# Fitting a minibinder to the phosphocarrier protein HPr

A surface that mixes oily side chains with polar and charged ones poses a chemical problem: a binder has to cover it while making up for the water it displaces. The target here, the phosphocarrier protein HPr from Oscillospiraceae, presents such a site, and the binder is a helical protein of 94 residues.

Target sequence: MLRKTVIVHIPNEHLNNAATFFIKKANEFTSHITVSRESNSVNAKSLLGLLSMRLEYGMPIDITAEGVDAEEALSALEKVLNPTDPN

Starting binder: SNRLEELIQAITDFIGSVHELSNEEAERQLDEIVDSFFEALPNFSQKDVDRFVTAIIDNYKRADAKSDDPEKMAFLAKIIDKALERIAKAAMAQ

Backbone model:
């Protein structure tokens, strides 16, 4: 089980699109992946779960992955929420 | 808009009656509502889409809090996930 804290660096007006991309990316991995904020945890592969968490710019969240590709999953998912965006 | 309110009411009625439905009928009814949403989608603003998605989420959470049938709620969550993914994909294509 691997765990990483990520600060959400997606502007609020783009979060729904980022959530869709996050789910698509998470489904590329076989690991069981959980997104947690405070006391709430949701399946990272569930758009219903992720949108119900109501993420906002600047929020710290935890991503937990367990499985053979957990390290790759966490790295990829962190980049979705905190991208290096050359504007 | 009047059409958006009708679709939100349809979602509310559907989720409110889900324990009376077989899984197959529940999936069919949700698919019909979502298809109706897509027919109206070109006339909806992003705020309208967000409001419809929020209605689905809020109704699910309300039903889950009251339910004593976790298998039915797990199935409902599964078909709602599929519907939300279809809605998100369609909204991004516009």
């Amino acid at each position: 089980m691997l765990r990483k804290t990520v600060i959400v660096h997606i502007p609020n007006e783009h979060l729904n699109n980022a959530a869709t991309f996050f789910i698509k990316k998470a489904n590329e991995f076989t690991s069981h992946i959980t997104v947690s904020r405070e006391s709430n945890s949701v399946n990272a592969k569930s758009l219903l779960g992720l949108l119900s968490m109501r993420l906002e710019y600047g929020m710290p969240i935890d991503i937990t992955a367990e499985g053979v590709d957990a390290e790759e999953a966490l790295s990829a998912l962190e980049k979705v929420l905190n991208p290096t965006d050359p504007n | 808009s009047n059409r958006l309110e009708e679709l939100i009411q349809a979602i509310t009625d559907f989720i409110g009656s889900v324990h009376e439905l077989s899984n197959e009928e529940a999936e069919r009814q949700l698919d019909e509502i979502v298809d109706s949403f897509f027919e109206a989608l070109p006339n909806f603003s992003q705020k309208d889409v967000d409001r419809f998605v929020t209605a689905i989420i809020d109704n699910y959470k309300r039903a889950d809090a009251k339910s004593d049938d976790p298998e039915k709620m797990a199935f409902l969550a599964k078909i709602i996930d599929k519907a939300l993914e279809r809605i998100a994909k369609a909204a991004m294509a516009q």

All structures and binding effects described here are computed, not measured. Each mutant is made from the best design so far, called the reference, and compared with it. Mutations always refer to the binder.

## D81Y

Is the D81Y mutant going to bind the target worse? Yes, the prediction is worse. Binder Asp81, on helix 4, hydrogen-bonds to target Ser46 and to the backbone of Leu47 and Leu48. With tyrosine, no reliable bound arrangement emerges. A bulky ring probably cannot stand in for a small carboxylate so close to the target's main chain.

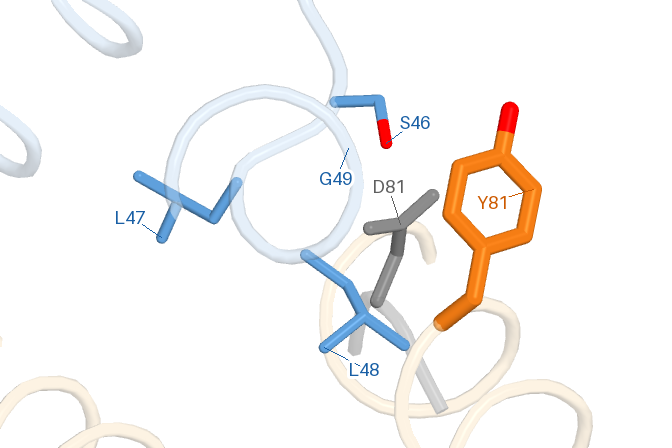
D81Y beside target Ser46, Leu47, Leu48 and Gly49, with the old side chain gray, the new one orange and target residues blue. Each close-up shows one of several predicted models, with close polar atoms joined by dashes; only those that persist from model to model count as bonds in the text.

## Y60I

What happens to binding when the binder carries Y60I? It is predicted to deteriorate. Binder Tyr60, on helix 3, rests against target Leu48, whereas the mutant cannot be placed with confidence. Isoleucine is also hydrophobic, but it may lack the reach and broad face needed to cover that leucine.

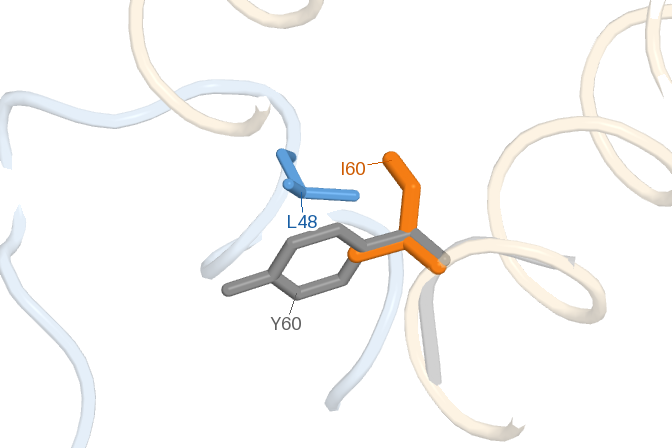
Y60I laid onto the reference's pose, near target Leu48.

## D81K

Is D81K worse at binding the target than the reference? Yes, it is modelled as worse, and its position on the target is uncertain. Aspartate can accept hydrogen bonds from the backbone NH groups of target Leu47 and Leu48. Lysine, a long, positively charged donor, presumably cannot take over that job.

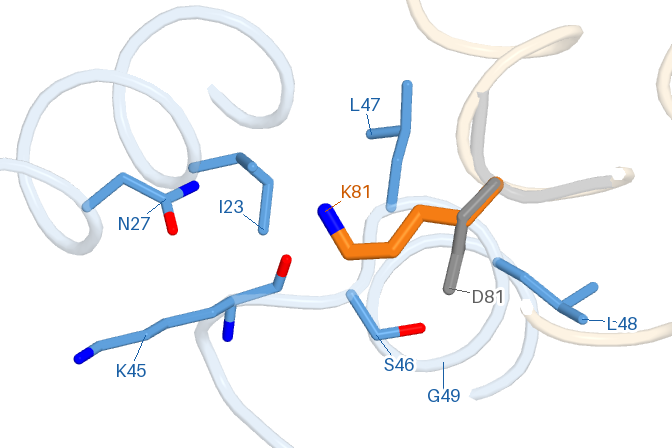
D81K laid onto the reference's pose, near target Ile23, Asn27 and Lys45 through Gly49.

## I57M

What is the verdict on I57M? Detrimental, by prediction. Binder Ile57, on helix 3, sits against target Leu51 and Ser52, and methionine yields no dependable complex. Since both side chains are nonpolar, the compact, branched shape of isoleucine seems to matter. The starting binder is still the reference.

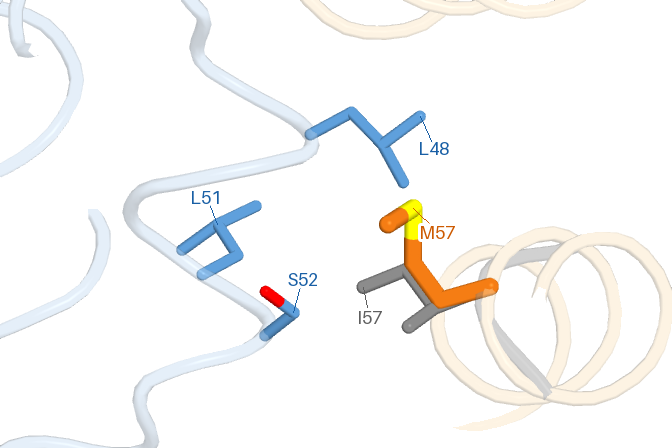
I57M laid onto the reference's pose, near target Leu48, Leu51 and Ser52.

## K89E

Is the K89E mutant going to bind worse? No, it is predicted to bind better. Binder Lys89, on helix 4, has no lasting contact with the target, but Glu89 forms a salt bridge with target Lys24. Reversing the charge plausibly turns an unhelpful neighbor into an attractive one. This mutant becomes the reference.

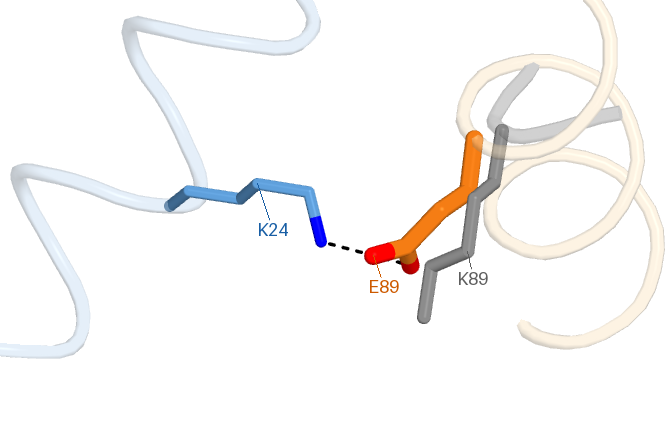
K89E beside target Lys24.

## T54D

What happens to binding with T54D? It is expected to improve. Binder Thr54, on helix 3, only grazes target Arg54, whereas Asp54 makes a salt bridge with it. Binder Asp58 pairs with that arginine from the start, and the broad guanidinium group appears able to use another carboxylate. T54D is carried forward with K89E.

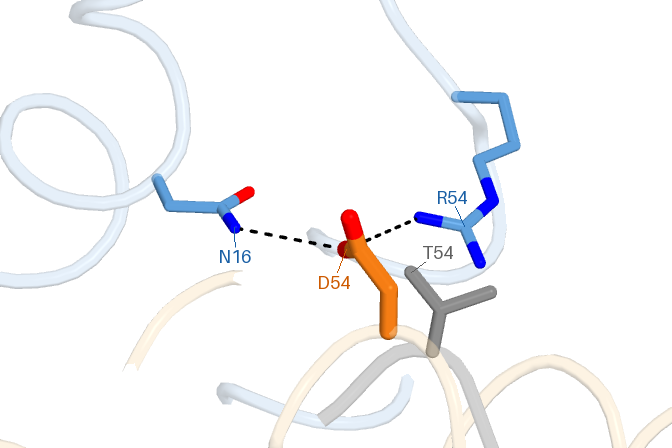
T54D beside target Asn16 and Arg54.

## Q46D

Is Q46D a poorer binder than the reference? No, the two are computed to be about equivalent. Binder Gln46, on helix 3, just brushes target Asn17, and the shorter aspartate holds no steady contact. An added negative charge apparently gains little without a partner, and the mutation is not kept.

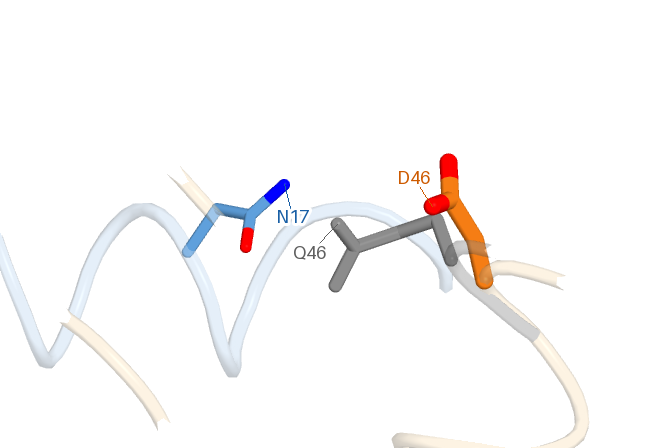
Q46D near target Asn17.

## A88L

What is the verdict on A88L? Beneficial, in the prediction. Binder Ala88, on helix 4, lies against target Thr20, while Leu88 lies against target Asn16 instead. The longer side chain may fill space that a methyl group leaves open. A88L joins the reference.

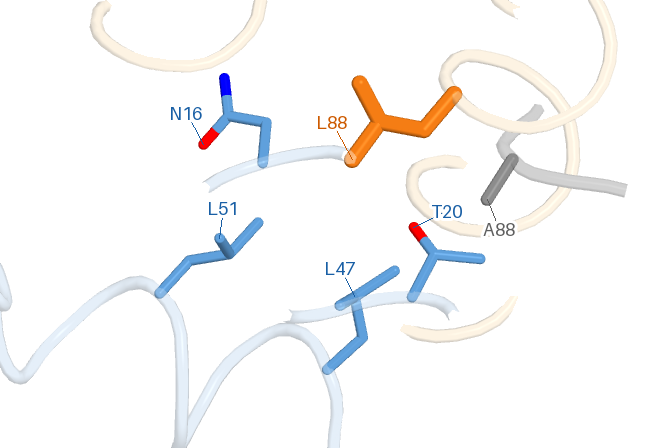
A88L among target Asn16, Thr20, Leu47 and Leu51.

## S17Q+A90K

Is the S17Q+A90K mutant going to bind worse? No, it is expected to bind about equally well. Neither binder position, 17 on helix 1 or 90 on helix 4, has a persistent target contact before or after, which likely explains the indifference. The reference stays as it is.

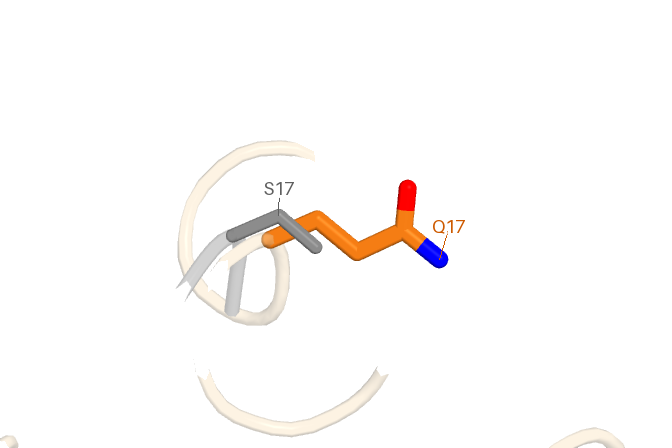
S17Q, with no target residue close enough to be drawn.

## I57E

What happens to binding when the binder carries I57E? It is predicted to deteriorate sharply. Glu57 touches target Leu48 and Ser52, hydrogen-bonds to the Ser52 backbone and forms a salt bridge with target Arg54. However, isoleucine's contact with target Leu51 disappears, binder Asp54 loses its bridge to the arginine, and binder Asp81 loses its bond to the backbone of target Leu47.

Placing a charge beside leucines probably carries a desolvation cost, and the new salt bridge may simply displace an existing one. New contacts have to be weighed against those they disturb.

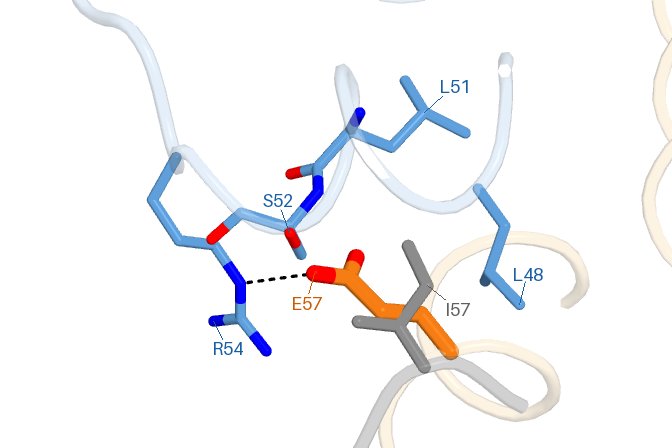
I57E among target Leu48, Leu51, Ser52 and Arg54.

## D81P

Is D81P worse at binding than the reference? Yes, it is modelled as far worse. Pro81 touches target Leu48 but gives up aspartate's contact with target Ser46 and its hydrogen bonds to the Leu47 and Leu48 backbone. Elsewhere, binder Glu85 gains a salt bridge to target Lys24 and binder Leu88 meets target Thr20, apparently without compensating. Like tyrosine and lysine, proline lacks the carboxylate, and it may also distort helix 4.

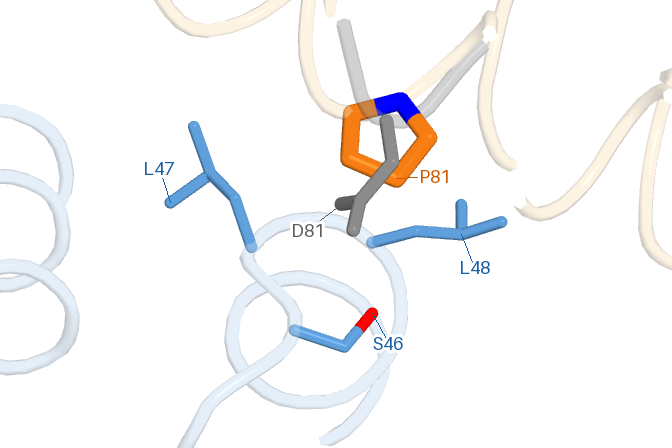
D81P beside target Ser46, Leu47 and Leu48.

## I57F+D81N

What is the verdict on I57F+D81N? Strongly detrimental, as computed. In the reference, Ile57 fits against target Leu51 and Ser52 and Asp81 bonds to the target backbone, but the mutant has no trustworthy bound structure. Phenylalanine may be too bulky, and asparagine keeps aspartate's size without its charge. Neither mutation is tested alone, so the loss cannot be assigned to one.

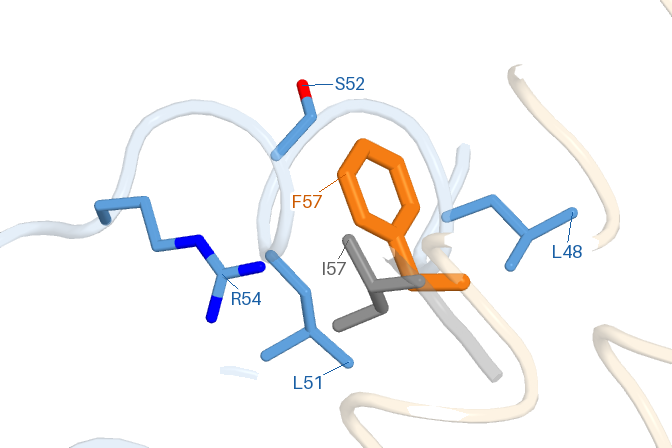
I57F near target Leu48, Leu51, Ser52 and Arg54.

## A77G

Is the A77G mutant going to bind worse? No, predicted binding is about the same. Alanine and glycine at this helix 4 position both merely skim target Leu48, so the methyl group seems to contribute little. The reference keeps Ala77.

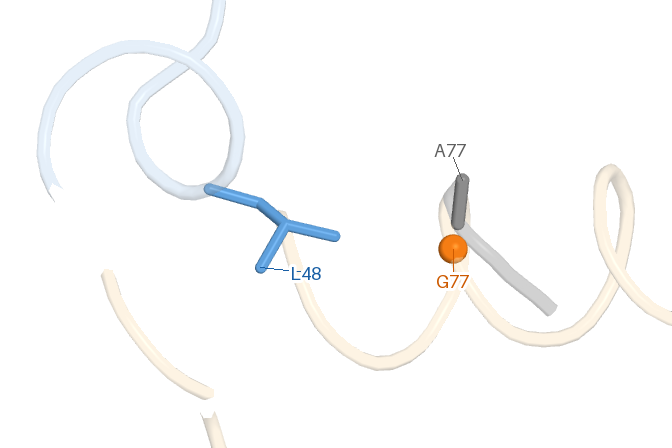
A77G near target Leu48.

## M92H

What happens to binding with M92H? It is expected to fall steeply. In the reference, Met92 on helix 4 lies across target Asn17, Thr20 and Phe21. His92 retains only Asn17, although binder Leu88 picks up contact with target Thr20. A rigid, polar ring probably cannot follow this surface as the flexible, nonpolar methionine does.

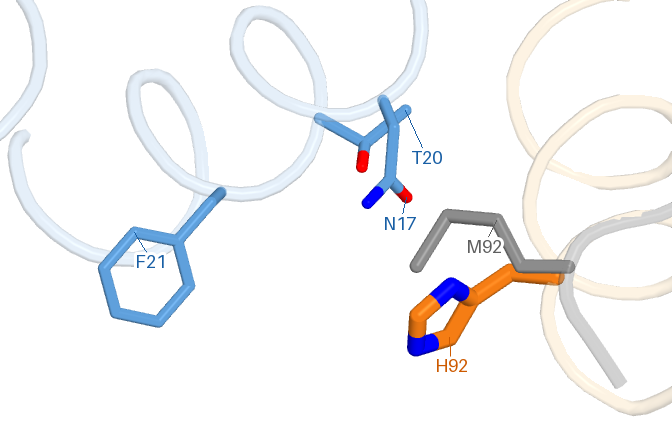
M92H beside target Asn17, Thr20 and Phe21.

## L84W

Is L84W a poorer binder than the reference? Yes, it is predicted to be much poorer. Binder Leu84, on helix 4, nestles against target Leu47 and Leu48, and the tryptophan mutant finds no convincing placement. The likely cause is crowding, with a large indole forced into space that leucine already fills.

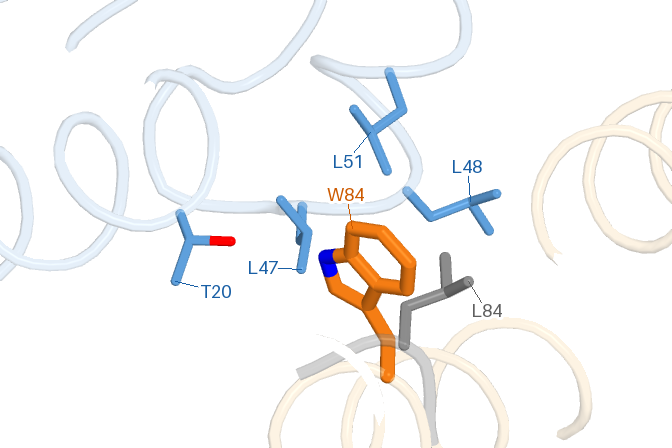
L84W laid onto the reference's pose, near target Thr20, Leu47, Leu48 and Leu51.

## L88V

What is the verdict on L88V? Detrimental, as modelled. Leucine and valine both touch target Asn16, so the contacts do not explain the difference. Valine's shorter reach or its lower preference for helices might contribute. The reference is unchanged.

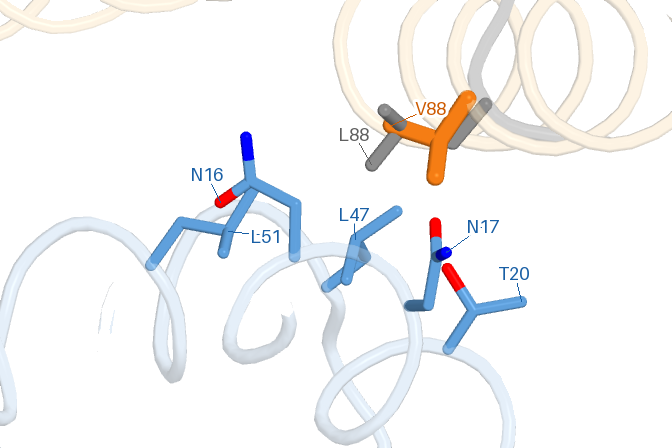
L88V among target Asn16, Asn17, Thr20, Leu47 and Leu51.

## E85L+L88Q

Is the E85L+L88Q mutant going to bind worse? No, it is predicted to bind better. Where Leu88 simply rests on target Asn16, Gln88 hydrogen-bonds to that residue's backbone and to target Asn17 and Thr20, while lying against Asn16, Thr20 and Leu47. About a turn away on helix 4, Glu85's packing against target Leu47 gives way to glancing contacts between Leu85 and target Thr20, Ile23 and Leu47. Binder Asp81 gains packing with target Leu48, and binder Glu89 loses packing with target Lys24 but keeps the salt bridge.

Glutamine's amide, both donor and acceptor, looks well suited to this polar patch, but the gain belongs to the pair because neither mutation is isolated. Both enter the reference.

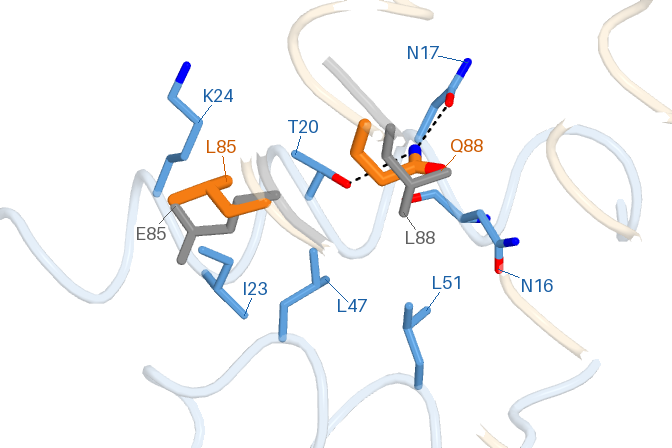
E85L+L88Q among target Asn16, Asn17, Thr20, Ile23, Lys24, Leu47 and Leu51.

## D81F+L85Y

What happens to binding when the binder carries D81F+L85Y? It is computed to deteriorate greatly, and no reliable complex emerges. Phenylalanine's side chain cannot reproduce Asp81's hydrogen bonds to target Ser46, Leu47 and Leu48, and tyrosine adds bulk where Leu85 only skims the target. The single mutants at position 81 make D81F the natural suspect, though L85Y may contribute.

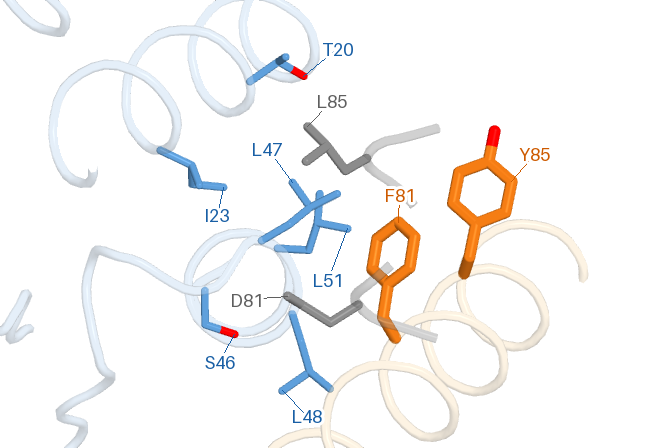
D81F+L85Y near target Thr20, Ile23, Ser46, Leu47, Leu48 and Leu51.

## A77V

Is A77V worse at binding than the reference? Yes, the prediction is worse. Val77 presses against target Leu48, which alanine hardly reaches, but binder Asp81 loses its own packing there. Binder Gln88 also loses its hydrogen bond to target Thr20 and its contact with target Leu47. Given that glycine is tolerated in an earlier reference, extra bulk here may nudge helix 4 away from its other partners. The mutation is not kept.

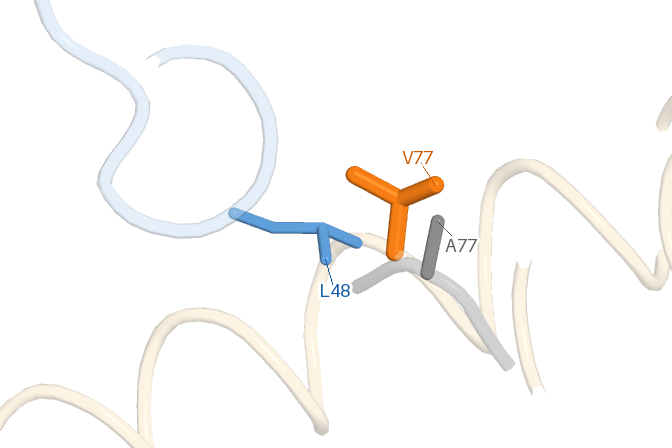
A77V beside target Leu48.

## The design with T54D+E85L+A88Q+K89E

The best design overall is the reference established by E85L+L88Q. It differs from the start by T54D+E85L+A88Q+K89E, has a confidently modelled interface, and is predicted to bind far better than the starting binder.

Final sequence: SNRLEELIQAITDFIGSVHELSNEEAERQLDEIVDSFFEALPNFSQKDVDRFVDAIIDNYKRADAKSDDPEKMAFLAKIIDKALLRIQEAAMAQ

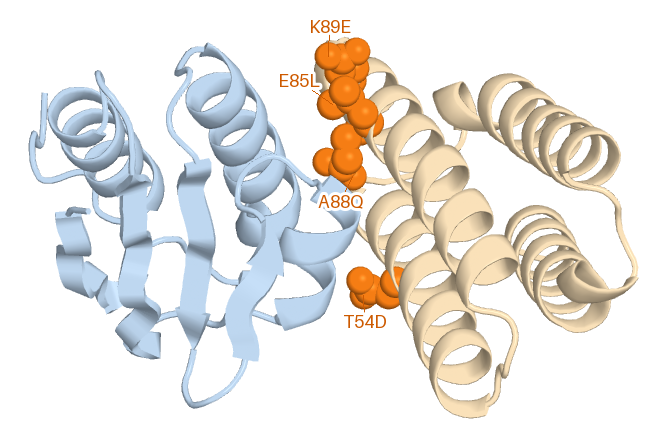
The whole final complex, with the target pale blue, the binder pale orange and side chains that differ from the start as orange spheres.

## What this target wants from a binder

The predictions favor a closely fitted hydrophobic center over target Leu47, Leu48 and Leu51, supplied by binder Ile57 and Tyr60 on helix 3 and Ile80 and Leu84 on helix 4. Shape appears to count as well as oiliness, since other hydrophobic residues tried at 57, 60 and 84 all fare worse. Beside this center, they favor aspartate at binder position 81, hydrogen-bonded to target Ser46 and the backbone that follows it.

Around the center, the predictions favor acids within reach of the target's positive charges: binder Asp54, alongside Asp58, for target Arg54, and binder Glu89 for target Lys24. The target's stretch from Asn16 to Phe21 is best met by a flexible, nonpolar methionine at binder position 92 and a hydrogen-bonding glutamine at 88, the latter tested only together with Leu85.

The changes to avoid, by these predictions, are replacing binder Asp81, putting an acid at 57, adding bulk at 77 or 84, shortening 88 to valine and exchanging Met92 for histidine. Mutations that find no partner on the target, as at binder positions 17, 46 and 90, are expected to change little.